Side-chain changes in a minibinder against a CheW-like protein

The starting design is a 79-residue minibinder with four helices, set against a CheW-like domain-containing protein from Bacteroidota.

Target sequence: MEKTKKPPMVSFSHFLEKFPVVELPITLAEEAHHAFSLKNDPLPALMIEQFILPLEVREVDDYTEFIPCMRIPDTQEFHAIIYWRAGLLNYQYTLACFTKKGELIDKRVIAGTFSDGQALTASVATIDEDWIISVVSGEAGAGQKLYDPSSSTAYQLELLPEGRIVNVSIE

Starting binder: RDDRDSRRELARRFVEALLNGRRTGKEEEAIEEVAEFLRERYGGDGDPDESIAIVRRFFGSFTDRHFARLARIFEEEEQ

Folding the sequences together gives this model.
């Protein structure tokens, strides 16, 4: 029906094909992105420009890399994708939910690794079959994969059937 | 604005040093150079071994595809 009138456009369905459906539960930690990079086809620049860059809060420089990771299984009213972003000392997994037509519903950074050059903070997310996202974050020694329990925080998010991402601890 | 330009230049230097280290087989030396640079830029007098381990961890997270794309960027800039 509607024809694109802009420079070359890619369809949302082709964008979704870059994100395989993955069984839950799954844990998203720093090393997981290597497997996604090996298995999944890369995102073409036009897909990044059209569907990823609008989600990014900060400006994206030429040195930034994106990896399509996965889609949440069994969503009925929306599509939920996860992608990984590599920037200077800042790696992130972002959960982004879209309508069937490709319009953003909600997004949230759910895991990643950050450093200020002195210390390292790591966050690990586990997404279970009930769409509860358990996030554990903490300062870690650079030679350790795990956070220091004495300085860590934990919280949960829930992915709702309409594609919104909410905190569980509120009541 | 200057903060944004400064951060982009930092990223460029980080990437350039690591690419050169990979190309010449001197990756550990490149990691040490970047770690010293970051300690100076972020004002830390922390443990040098910690900053080296941090840079090594982020360097180890680069995928081959990411490195190949970065290498092309720097090749084009040299022309």
């Amino acid at each position: 029906m509607e024809k694109t009138k802009k420079p070359p456009m890619v369809s949302f369905s082709h964008f979704l094909e870059k994100f395989p459906v993955v069984e839950l539960p799954i844990t998203l930690a720093e090393e997981a992105h290597h497997a996604f990079s090996l298995k999944n086809d890369p995102l073409p620049a036009l897909m990044i420009e059209q569907f990823i860059l609008p989600l990014e809060v900060r400006e994206v420089d030429d040195y930034t890399e994106f990896i399509p990771c996965m889609r949440i299984p069994d969503t009925q009213e929306f599509h939920a994708i996860i992608y990984w972003r590599a920037g200077l000392l800042n790696y992130q997994y972002t959960l982004a939910c879209f309508t069937k037509k490709g319009e953003l519903i909600d997004k949230r950074v759910i895991a990643g690794t950050f450093s200020d050059g002195q210390a390292l903070t790591a966050s690990v997310a586990t997404i279970d079959e009930d769409w509860i996202i358990s996030v554990v974050s903490g300062e870690a020694g650079a030679g350790q994969k795990l956070y220091d329990p004495s300085s860590s925080t934990a919280y949960q998010l829930e992915l709702l059937p309409e594609g919104r991402i909410v905190n569980v601890s509120i009541e | 604005r200057d903060d944004r330009d400064s951060r982009r230049e930092l990223a460029r230097r980080f990437v350039e040093a690591l690419l050169n280290g990979r190309r010449t087989g001197k990756e550990e030396e490149a990691i040490e150079e970047v770690a010293e640079f970051l300690r100076e830029r972020y004002g830390g007098d922390g443990d040098p071994d910690e900053s080296i381990a941090i840079v090594r961890r982020f360097f180890g997270s680069f995928t081959d595809r990411h490195f190949a794309r970065l290498a092309r960027i720097f090749e084009e800039e040299e022309q």

All structures here are computed, as is every judgment of whether binding rises, falls or holds; nothing is measured.

Binder helices 1 and 4 flank target Y63, with helix 1 also covering target L88 and L89. From helix 3, binder F58 settles among target L89, Y91 and T113 to S115, while binder R57 forms a salt bridge with target E30.

Changing R to V at position 12 and F to V at position 14 is predicted to reduce affinity relative to the starting design. V12 only grazes target Y63, where the arginine lay, and V14 keeps target L88 but loses L89. Both valines seem too short, though their effects cannot be separated.

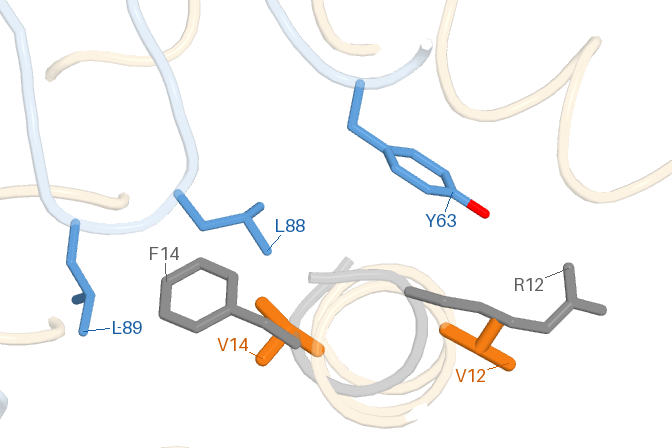
R to V at 12 and F to V at 14 near target Y63, L88 and L89, with old side chains gray, new ones orange and target residues blue. In every panel, a dashed line is a polar contact in that particular model; some don't hold up in repeat predictions, and the text doesn't count them.

The variant with S to R at position 61 shows reduced binding in the model. The arginine keeps the backbone hydrogen bond to target H33 and adds salt bridges to E30 and E31. Binder R4, R12 and I54 lose contacts, however, so fitting the longer side chain may disturb the rest of the interface.

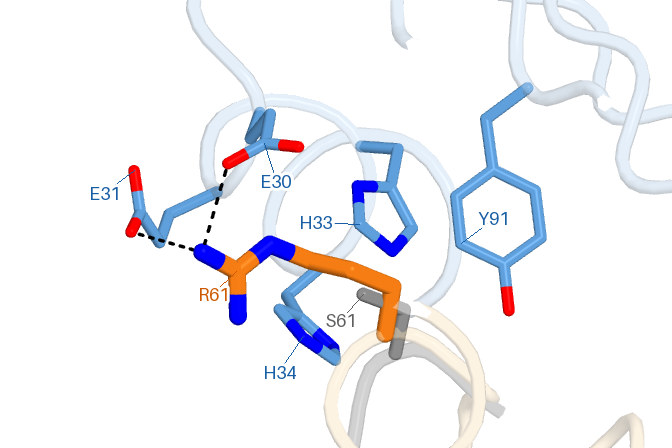
S to R at 61, with target E30, E31, H33, H34 and Y91.

With E to R at position 50, affinity is expected to be higher. The residue's hydrogen bond moves from the backbone of target A142 to that of Q118, and binder Y42 now engages target G117 and Q118. A positive charge may also suit this acidic target. This variant becomes the running best.

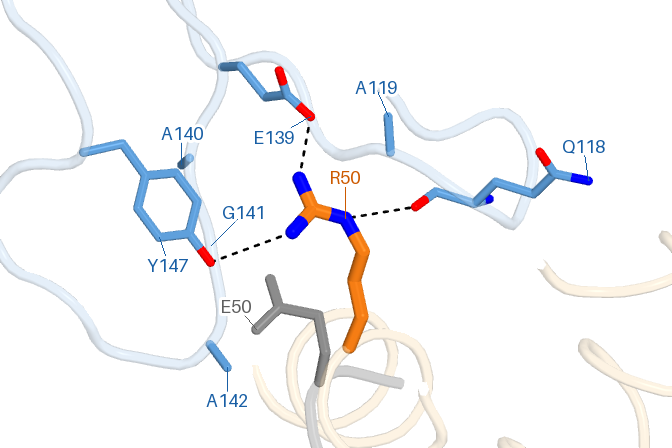
E to R at 50, with target Q118, A119 and E139 to A142.

Y to R at position 42, in binder helix 2, weakens predicted binding. The tyrosine lay across target L89, D116 and G117 and made a backbone hydrogen bond to Q118. The arginine offers only a salt bridge to D116, apparently a poor exchange.

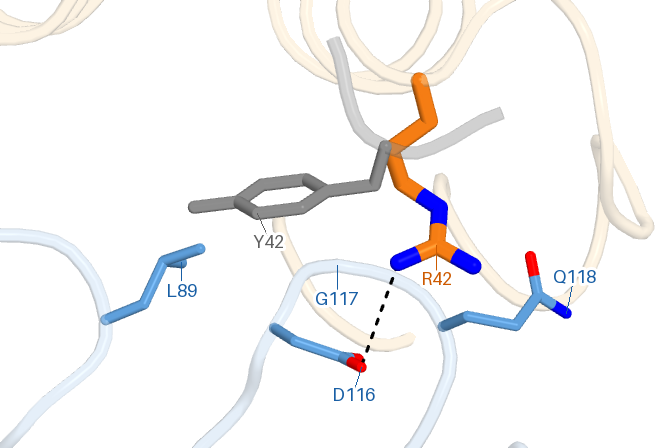
Y to R at 42, with target L89 and D116 to Q118.

V to F at position 15 with I to L at position 73 is predicted to enhance affinity. F15 reaches beyond target Y63 to G87 and L88, and L73 rests against target D62 and Y63, which the isoleucine only brushed. Fuller nonpolar cover around Y63 is a plausible cause, and both substitutions are carried forward.

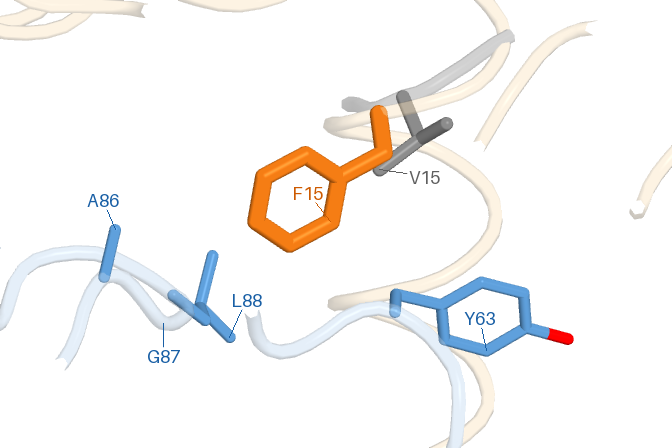
V to F at 15, with target Y63 and A86 to L88.

The variant with G to Y at position 46 and F to L at position 74 shows lower computed affinity. Y46 brings a binder loop against target G117 and Q118, but L74 nearly lets go of target Y63. Either losing that ring or replacing a flexible glycine could be the cost.

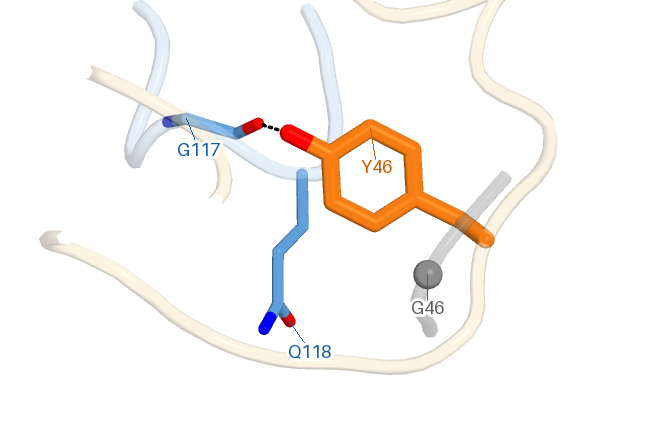
G to Y at 46, beside target G117 and Q118.

With F to S at position 15, predicted affinity is about unchanged. Serine still touches target Y63 but gives up G87 and L88. The ring therefore looks dispensable here, hinting that L73 mattered in the earlier pair. The running best keeps F15.

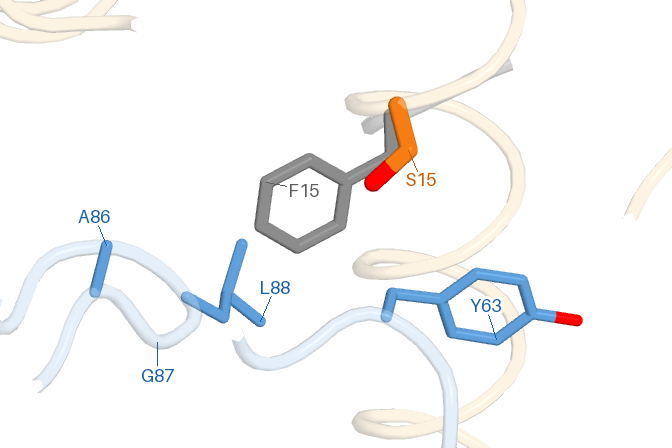
F to S at 15, with target Y63 and A86 to L88.

F to Y at position 14 with H to W at position 66 strengthens modelled binding. Y14 touches target L88 and L89, where the phenylalanine now reached only L88. W66 keeps the histidine's hydrogen bond to the target Y63 backbone and extends its larger ring to W84 and A86. Both plausibly bury more nonpolar surface, and they enter the running best together, although binder Y42 loses much of its contact.

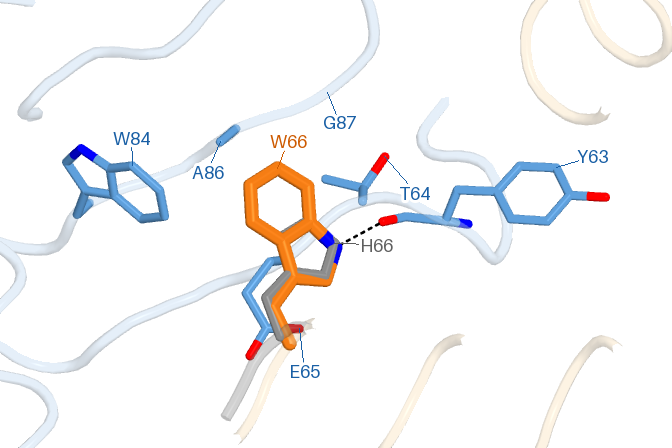
H to W at 66, with target Y63 to E65, W84, A86 and G87.

D to R at position 47 is predicted to reduce affinity. Neither side chain in this binder loop holds a steady target contact, so local contacts do not explain it. The effect may be indirect: in helix 1, binder R7 gains a salt bridge to target D61, while R12 and F15 leave target Y63.

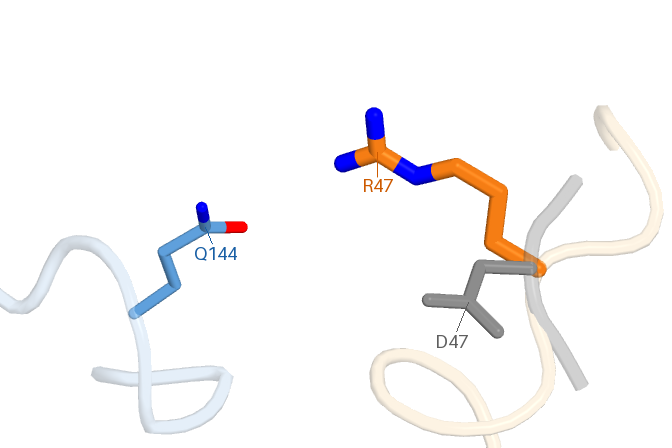
D to R at 47, with target Q144.

The variant with R to S at position 69 also binds less well in the model. From helix 4, the arginine hydrogen-bonds to the backbone of target D62, Y63 and T64 and pairs with E65. Serine reaches none of these, and binder W66 and L70 lose interactions with Y63, suggesting that the arginine anchors this stretch.

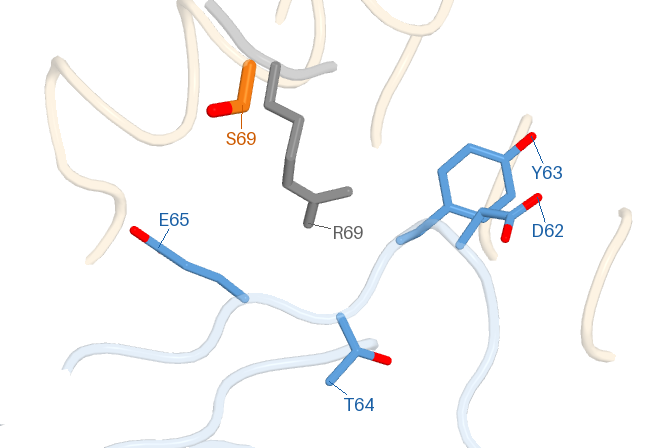
R to S at 69, with target D62 to E65.

With Y to L at position 42 and G to Y at position 46, affinity is expected to stay about the same. Y42 by now rests only against target D116, so there may be little to lose when leucine merely skims this area. Y46 finds no lasting partner, and neither substitution is kept.

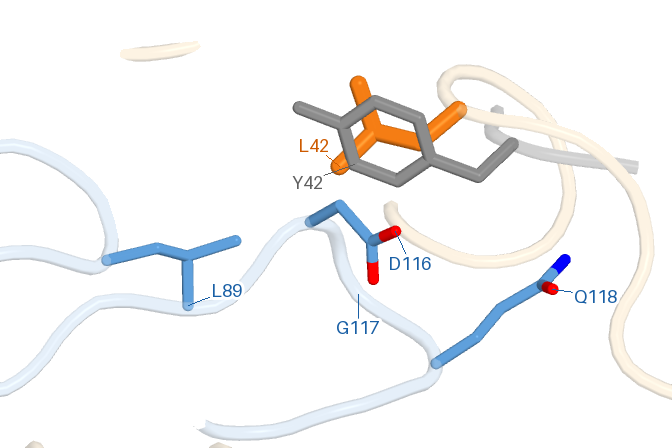
Y to L at 42, with target L89 and D116 to Q118.

Y to L at position 42 with S to G at position 61 leaves predicted binding roughly as it is. L42 again makes only glancing contact. G61 loses target Y91 but retains the hydrogen bond to H33, which needs no binder side chain, while binder F58 and W66 gain contacts with Y91. The running best stands.

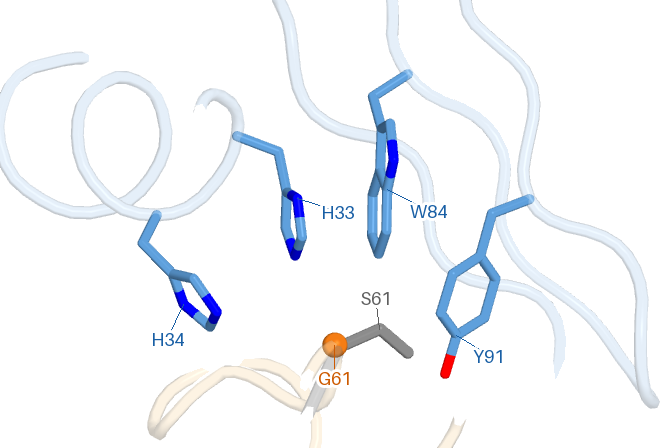
S to G at 61, with target H33, H34, W84 and Y91.

Y to E at position 14 with R to S at position 50 is predicted to reduce affinity sharply. E14 loses target L89 and places a charge beside nonpolar L88, while S50 scarcely reaches target Q118. Binder L10, F15 and W66 shed contacts too. Either substitution could account for much of the drop.

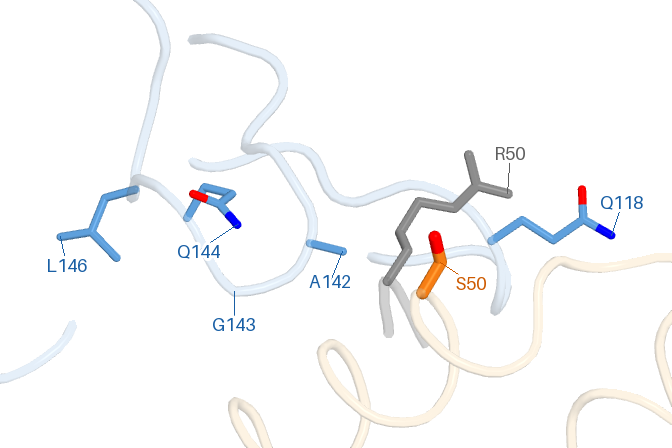
R to S at 50, with target Q118, A142 to Q144 and L146.

The variant with A to G at position 30 and G to Y at position 46 shows reduced computed binding. Neither position touches the target steadily, before or after, yet binder R12 and F15 come away from target Y63. Glycine may destabilize helix 2, but the contacts do not settle the cause.

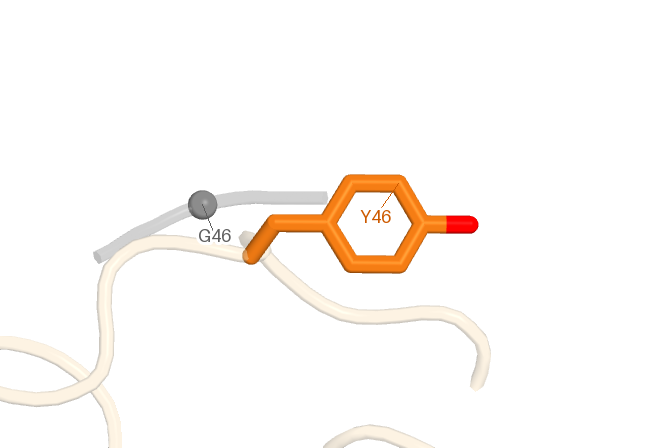
G to Y at 46, with no target residue close enough to draw.

With F to Y at position 15 and S to V at position 51, predicted affinity is far lower. Y15 holds none of the phenylalanine's contacts with target Y63, G87 and L88, while V51, like the serine, only brushes target G117. Since serine is tolerated at 15, lost ring contacts alone are an unlikely explanation. The bulkier tyrosine may not fit, or valine may strain helix 3.

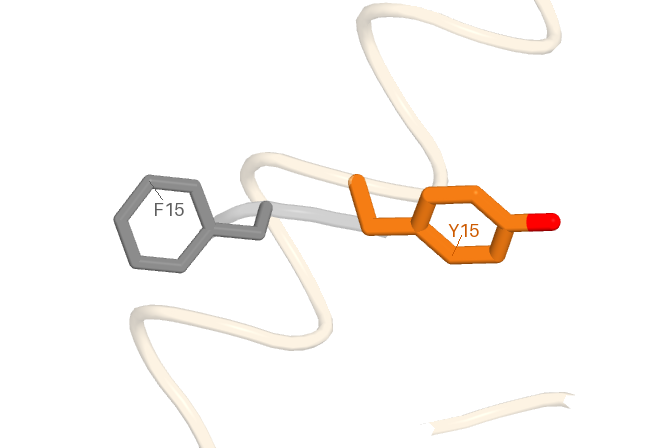
F to Y at 15, with the old binder laid onto the new pose and no target residue close enough to draw.

The best design overall carries Y14, F15, R50, W66 and L73. Its predicted binding is far better than that of the starting design, and its interface is modelled with confidence.

Final binder: RDDRDSRRELARRYFEALLNGRRTGKEEEAIEEVAEFLRERYGGDGDPDRSIAIVRRFFGSFTDRWFARLARLFEEEEQ

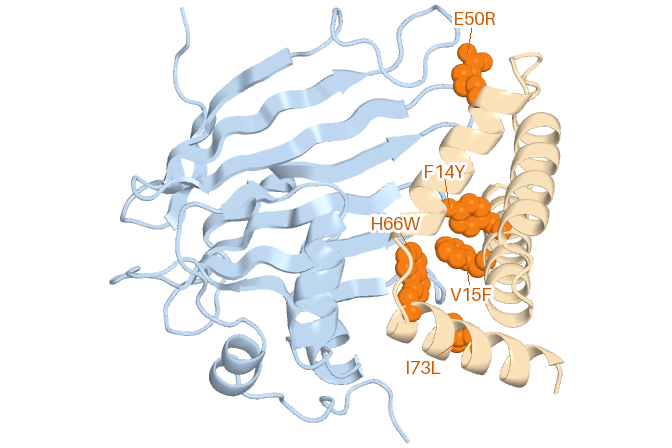
The final complex, with the target pale blue, the binder pale orange and side chains that differ from the start as orange spheres.

For this target, the predictions favor nonpolar cover around its Y63, L88 and L89, bordered by well-placed arginines. On the binder, that means an aromatic ring at 14, tryptophan at 66, leucine at 73 and probably phenylalanine at 74, although these were tested only in pairs. Position 15 accepts phenylalanine or serine. The clearest single preferences are arginine at 69, for target D62 to E65, and arginine over glutamate at 50, beside target Q118. Binder R57 and F58 hold the helix 3 side of the interface but are never varied.

The predictions argue against shortening binder R69, adding arginine at 42, 47 or 61, and the pairs that put valine or glutamate at 14. Tyrosine at 46 brings no gain in any pairing, and tyrosine at 15 with valine at 51 is best avoided. Even on this acidic surface, a new salt bridge does not by itself improve predicted binding.